Editing a minibinder against a Burkholderiales attachment protein

The surface covered by this 92-residue minibinder consisted of an exposed strand, the loops at either end and a neighbouring helical face rich in basic side chains. It belonged to the Burkholderiales "protein required for attachment to host cells". All structures and binding outcomes here were computed predictions, not measurements.

Target sequence: MDDKTIWVLVADEAIARFLRRPDGGGALEPIEELTDPAAHARGRDLRDDAVGRRTGGVPAGAPESARGGTATASAGEDERHHEAESFARRVAARLHEAALAHRFDELHLAAAPRFLGLLRKAFSPQVQQRLGRQFDKDLVQVDNAELAERFFPRPRRAGTG

Starting binder: SISPYEFYYLIDRIMLKVLKEFKVGEYEINEELVESMVEELKEYLFNADDEIKEGIKDVSADEDNTIVIKLKNGQRIEFDLESQKEYLKEQQ

Co-folded model of the target and the binder:
């Protein structure tokens, strides 16, 4: 019986999926999703909108980065870059609070190289001390069963599955 | 406790080991890919606590064109060579 609580983060610049490895194995279980309002066009409004819209995916830090009143044409890519940094900090802050509350013992993660770098820069020492496997690949659209196989592969020859 | 010079030397040795162990034929590992991985590791390890800065335990390549770097603190960093290639294109 494993006493460790193992979390998995898969993220890109628009969405971060927090998942947990169930005690008995199998597909990863969703815990929470964070989305960047500016990149919400790829949002998860089809999941369970009662959870995402009603209960308070409150974007506690989101308004601060939007002050400026700038033109969006060519500044849009600079704004995207700053938005990605801000989103990475929101994700890291959520993980920091969870680590302090002892909600996970181990964290494994995947994101494409640029966003993974932003996440690593934003992680607190408490989160960094819990890091395990880190994949520089965008797995946000991968289903929960395949994620389990990617992060926790079984020995190919055992086949006890 | 590792100076920047010693750190760069260690990273270079590890990257040479990666090049020797990786099979030619599926992907060509070139200097640009190695440099991107070195920069990523350098920045991560340079900012870490002294105990984490002890560095890399092992470097290997698997069948899926993935370079696996195991840190002495137990962490594993996995570089998907295709993702690194795409990342380098975006820098242009």
């Amino acid at each position: 019986m494993d006493d460790k609580t193992i979390w998995v983060l898969v993220a890109d610049e628009a969405i971060a999926r927090f998942l947990r490895r169930p005690d008995g194995g199998g597909a990863l279980e969703p815990i929470e999703e964070l989305t960047d309002p500016a990149a919400h066009a790829r949002g998860r409004d089809l999941r369970d909108d009662a959870v995402g819209r009603r209960t308070g995916g409150v974007p506690a830090g989101a308004p601060e980065s939007a002050r400026g009143g700038t033109a969006t044409a060519s500044a849009g890519e600079d704004e995207r870059h700053h938005e990605a940094e801000s989103f990475a900090r929101r994700v890291a802050a959520r993980l920091h609070e969870a680590a302090l509350a002892h909600r996970f013992d181990e964290l494994h993660l995947a994101a494409a190289p640029r966003f993974l770098g932003l996440l690593r820069k934003a992680f607190s020492p408490q989160v960094q001390q819990r890091l395990g496997r880190q994949f520089d690949k965008d797995l946000v659209q991968v289903d929960n069963a395949e994620l389990a196989e990617r992060f926790f592969p079984r020995p190919r020859r055992a086949g006890t599955g | 406790s590792i100076s920047p010079y010693e750190f760069y030397y260690l990273i270079d040795r590890i990257m040479l080991k990666v090049l020797k162990e990786f099979k030619v034929g599926e992907y060509e590992i070139n200097e640009e890919l190695v440099e991107s991985m070195v920069e990523e590791l350098k920045e991560y390890l340079f900012n870490a606590d002294d105990e984490i800065k002890e560095g890399i335990k092992d470097v290997s390549a698997d069948e899926d064109n993935t370079i696996v770097i195991k840190l002495k603190n137990g962490q594993r960093i996995e570089f998907d060579l295709e993702s690194q290639k795409e990342y380098l294109k975006e820098q242009q």

At the start, binder R76 and E78, in strand 3, paired backbone to backbone with target G132, Q134 and D136. Binder helix 2 faced target R120 and K121, while helix 4 covered target P113, R114 and D136. Each step was made on the incumbent, the best design up to that point.

1. Once Q75F, I77Q, E78Q and S83K were introduced, the predicted interaction weakened greatly. In strand 3, Q75 had hydrogen-bonded to target Q128 and Q134, I77 had made only glancing contact, and E78 had formed a salt bridge with target R133. In helix 4, S83 had rested against target P113 and D136. The variant could not be placed reliably, and no single edit could be blamed.

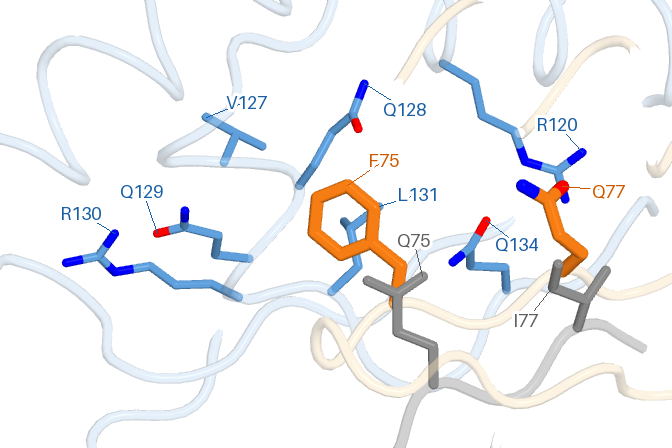
Q75F and I77Q on the earlier design's pose, near target R120, Q128, L131 and Q134, with old side chains gray, new ones orange and target residues blue. Only one of the repeated predictions is pictured each time, with dashes for its possible hydrogen bonds; only those that persist from model to model count as bonds in the text.

2. Introducing L10N, M37V, R76I and F79Y increased predicted affinity, and this variant became the incumbent. I76 kept the backbone pairing and still lay against target R133, but no longer put a positive charge beside it, which plausibly relieved repulsion. Y79 packed against target D136, which F79 had only brushed. Positions 10 and 37, in helices 1 and 2, made no lasting target contact. The group gained despite losing the salt bridges from E40 to target R120 and from D80 to target K137.

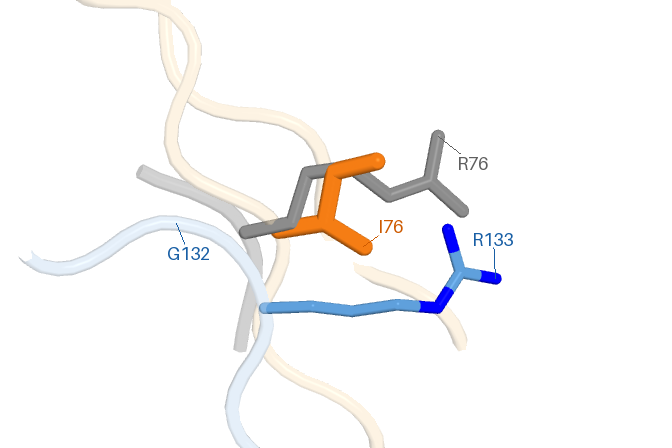
R76I beside target G132 and R133.

3. The Y44F, A48G variant was predicted to bind far worse. Y44, in helix 2, had touched target R120 and hydrogen-bonded to target Q134. F44 lay instead against target L116, G117 and R120 in a shifted pose, where S83 left target P113. Loop position 48 only grazed the target in either form. The missing hydroxyl or the more flexible glycine might have allowed the shift.

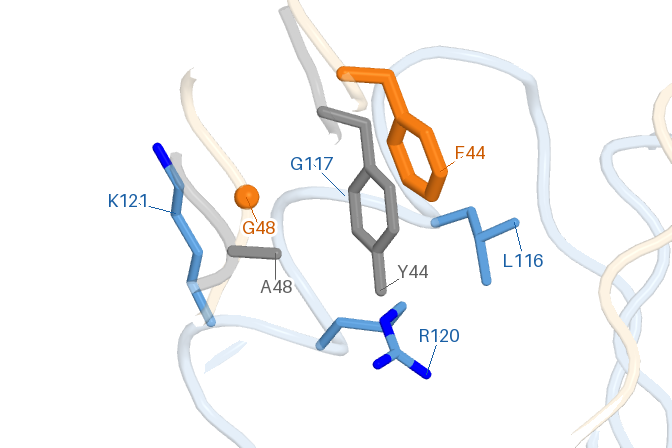
Y44F and A48G near target L116, G117, R120 and K121, with the old binder laid onto the new pose.

4. Once Q75R, E78Q, Y79I and Y87V were in place, the modelled interaction weakened sharply and no dependable pose emerged. Q75 had lain against target L131, E78 had bridged to target R133 and R150, Y79 had met target D136, and Y87 had covered target P113 and R114. Losing aromatic surface while growing more positive beside a basic site was a plausible combined cause.

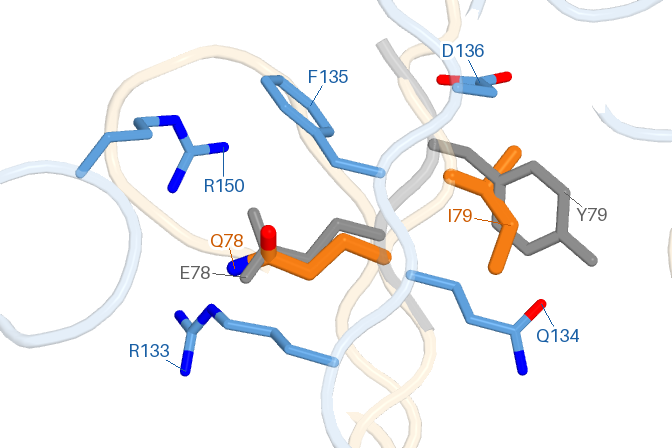
E78Q and Y79I on the earlier design's pose, with target R133 to D136 and R150.

5. Introducing G55Q and S83T greatly increased predicted affinity, and both edits were carried forward. S83 had touched target P113, whereas T83, with its extra methyl, reached target D136 as well. Position 55 stayed off the interface, though replacing glycine might have steadied helix 3. In helix 1, P4 gained contact with target Q128, and Y5 with target R120 and K121, while Y44 gave up its contact with R120 and its hydrogen bond to target Q134. The credit could not be divided between the edits.

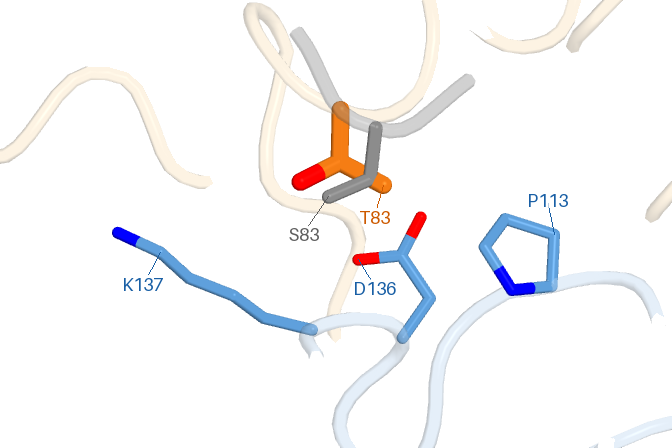
S83T with target P113, D136 and K137.

6. The Y8W, Y87F variant was expected to bind about as well, so the incumbent stayed. Y8, in helix 1, had sat against target R120, Q128 and Q134, hydrogen-bonding to the glutamines. W8 lacked those bonds but spread over target R120, Q128 and L131, which perhaps compensated. F87 still covered target P113, suggesting that the ring mattered more there than the hydroxyl.

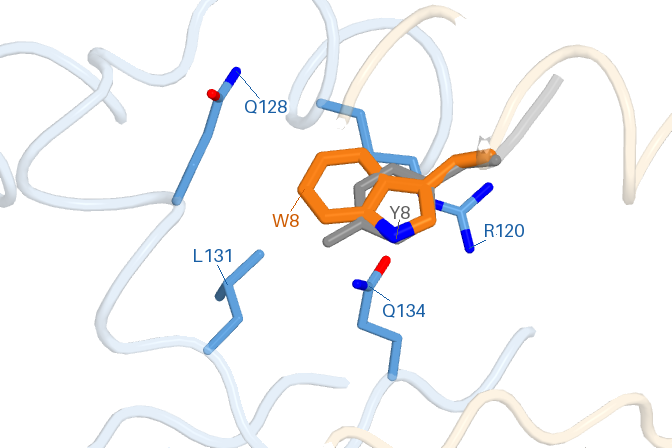
Y8W among target R120, Q128, L131 and Q134.

7. Once E78A and Y87V were introduced, the computed interaction weakened severely, leaving no trustworthy placement. E78 had paired with target R133 and lain along target F135, and Y87 had rested on target P113. Alanine and valine were probably too short to replace that packing, although either edit could have dominated.

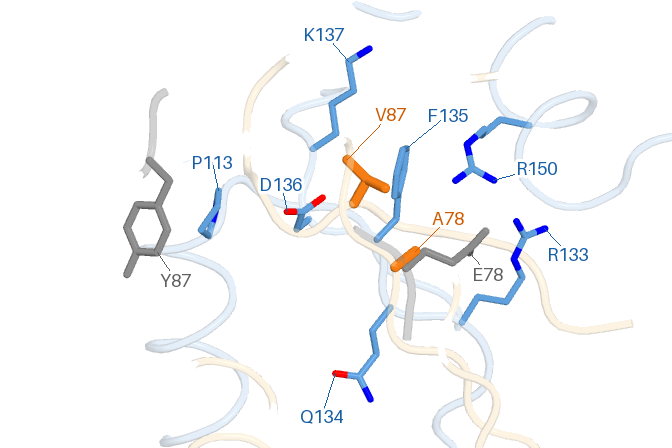
E78A and Y87V on the earlier design's pose, with target P113, R133 to K137 and R150.

8. Introducing T66I and E78D greatly decreased predicted affinity. D78 retained the salt bridge to target R133, the backbone pairing and the contact with target F135, while position 66, in strand 2, lost its faint touch on F135. The pose moved, however, and Y8 lost its hydrogen bonds to target Q128 and Q134. Perhaps the shorter aspartate could hold its partners only by displacing the binder.

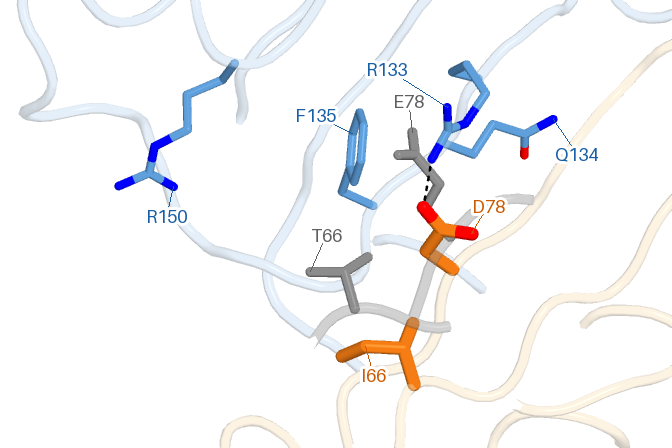
E78D and T66I with target R133, Q134, F135 and R150.

9. The Y8W, I76W variant bound far worse in the prediction. W8 held only target R120, without tyrosine's contacts to Q128 and Q134. W76 preserved the backbone pairing and the contact with target R133, but D80 came away from target F135. Because Y8W had been tolerated in step 6, suspicion fell on the bulk of W76, alone or together with W8.

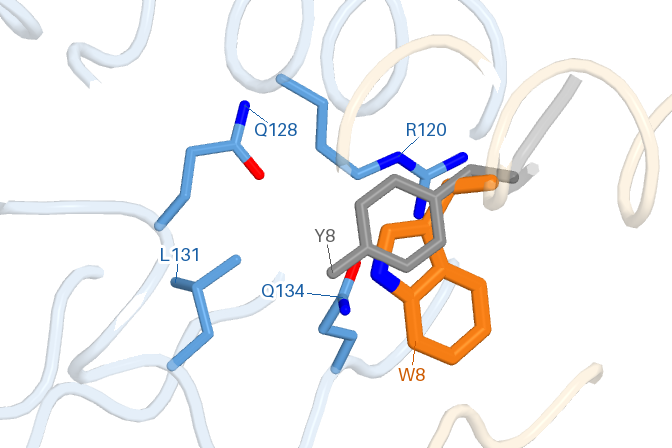
Y8W with target R120, Q128, L131 and Q134.

10. With Y8N, Q75R, E78N and D80E introduced, the predicted interaction weakened drastically. The edits removed the Y8 ring from target R120, Q128 and Q134, and shortened the side chain facing target R133 and F135. They also replaced Q75, which had bonded to the backbone of target Q128, and D80, which had fitted against target F135 and K137. Without a reliable pose, the contacts could not show which change hurt.

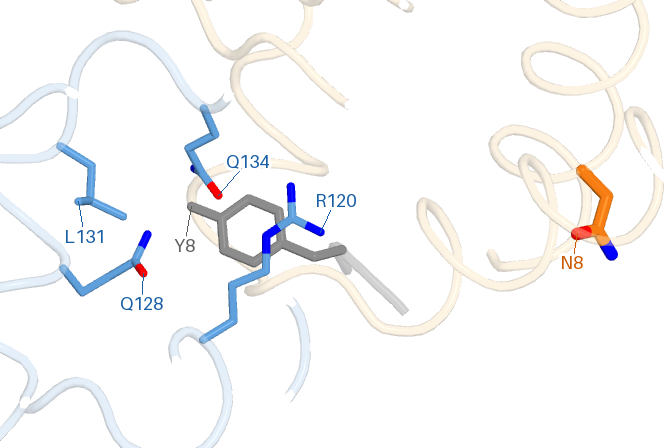
Y8N on the earlier design's pose, near target R120, Q128, L131 and Q134.

11. Introducing T66I and I69V, both in strand 2, left predicted affinity essentially unchanged, and neither was kept. I66 packed against target F135, which threonine had only skimmed, and position 69 remained off the interface. The added hydrophobic contact brought no evident benefit, but tolerance of I66 pointed to E78D as the likelier problem in step 8.

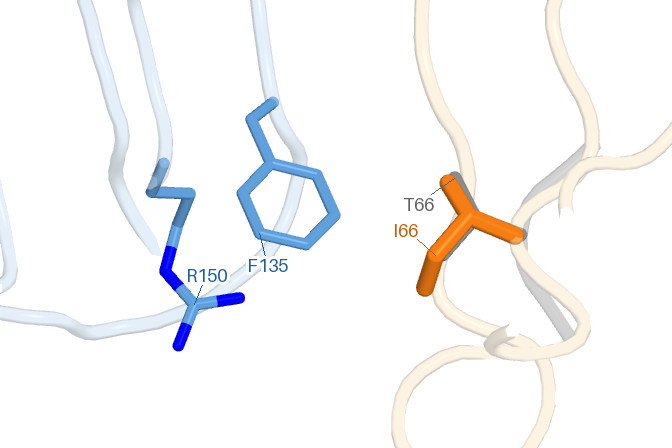
T66I near target F135 and R150.

12. The I56V, I76T, Y79F, Q91L variant was predicted to bind about as well, and the incumbent stood. T76 no longer lay against target R133 but kept the backbone bonds to target G132 and Q134. Like isoleucine, threonine is uncharged and beta-branched, a shape that suits strands. F79 still met target D136 without a hydroxyl. Loop position 56 made no persistent contact, and position 91 in helix 4 still only brushed target R114.

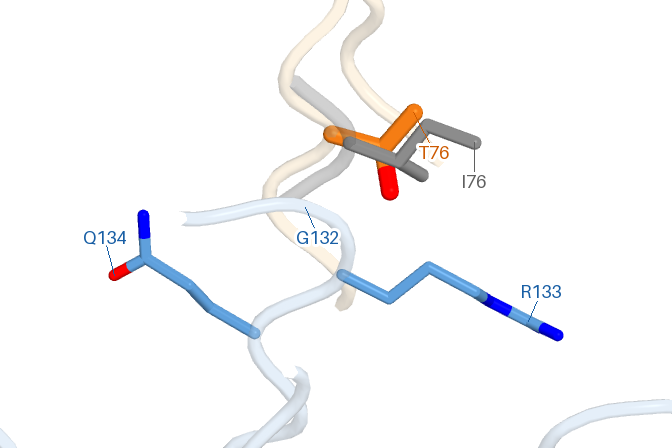
I76T alongside target G132, R133 and Q134.

13. Once D80Y and Y87L were made, the modelled interaction became much weaker. D80 had nestled against target F135 and K137, with its backbone bonded to target D136, whereas Y80 scarcely reached K137. L87 lost the ring's contact with target P113. The end of strand 3 and helix 4 thus both lost their hold, and either loss might have accounted for the drop.

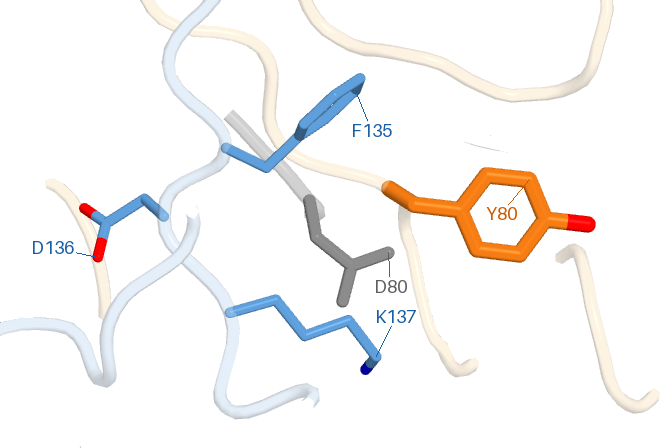
D80Y beside target F135, D136 and K137.

14. Introducing T66I and E78Q left computed affinity about where it was, so the incumbent remained. Q78 gave up the salt bridge to target R133 but kept the backbone pairing and the contact with target F135. I66 also met F135, and binder E63 picked up target R156. Those additions might have offset a loss, but the contrast with step 8, which shared T66I, suggested that length mattered more than charge at position 78.

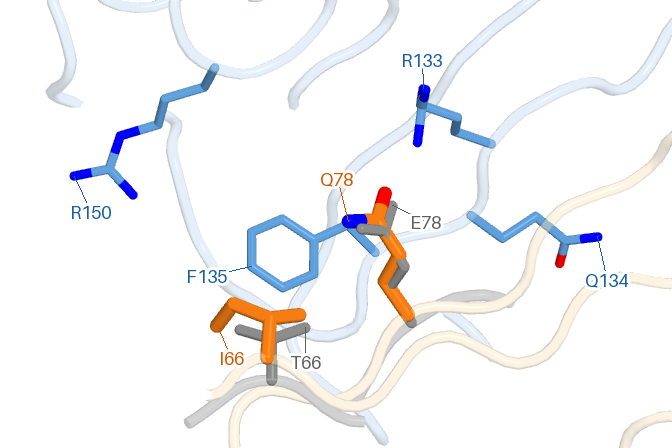
E78Q and T66I with target R133, Q134, F135 and R150.

15. The Y8F, T66V, D80E, Y87H variant was predicted to bind far worse. F8, V66 and H87 had no stable target contact, and E80 traded aspartate's packing and backbone bond for a salt bridge to target K137. The binder shifted, with P4 and Y5 leaving the target and Y44 moving onto target D136. The new contacts apparently did not repay these losses, though no one edit could be singled out.

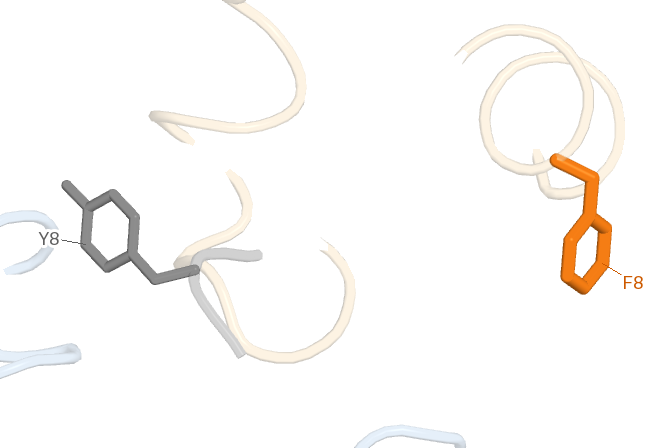
Y8F, with the old binder laid onto the new pose.

The best design was the one from step 5, carrying L10N, M37V, G55Q, R76I, F79Y and S83T. It had a confidently modelled interface and was predicted to bind far better than the start.

Final binder: SISPYEFYYNIDRIMLKVLKEFKVGEYEINEELVESVVEELKEYLFNADDEIKEQIKDVSADEDNTIVIKLKNGQIIEYDLETQKEYLKEQQ

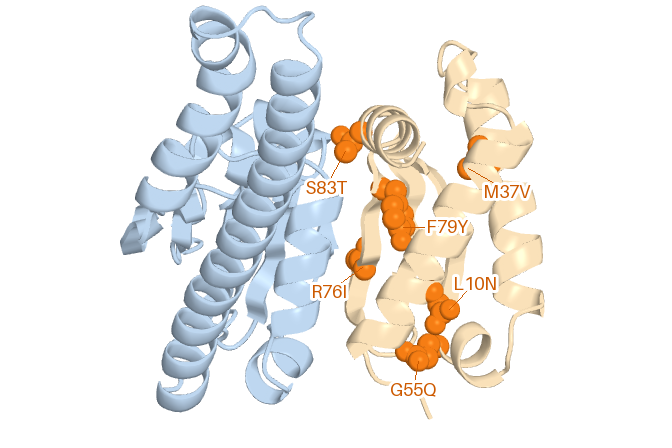
The final complex, with the target pale blue, the binder pale orange and side chains that differ from the start as orange spheres.

The predictions favored a binder whose strand 3 paired with the backbone of target G132, Q134 and D136. Along that strand, they preferred an uncharged, beta-branched residue at 76, beside target R133, and the length of glutamate or glutamine at 78, over target F135 (glutamine held up in the company of T66I). Tyrosine and phenylalanine both served at 79. Q75 and D80 were best left alone, although they were only ever replaced alongside other edits.

Around the strand, the favored designs had tyrosine or tryptophan at 8 against target R120 and Q128, supported in the final design by P4, Y5 and a salt bridge from D12 to R120. Over target P113 they had threonine at 83, which arrived together with Q55, and tyrosine or phenylalanine at 87. The changes to avoid, all inferred from combined edits, were shorter side chains at 78, tryptophan at 76, larger residues at 80, asparagine or phenylalanine at 8, and valine, leucine or histidine at 87.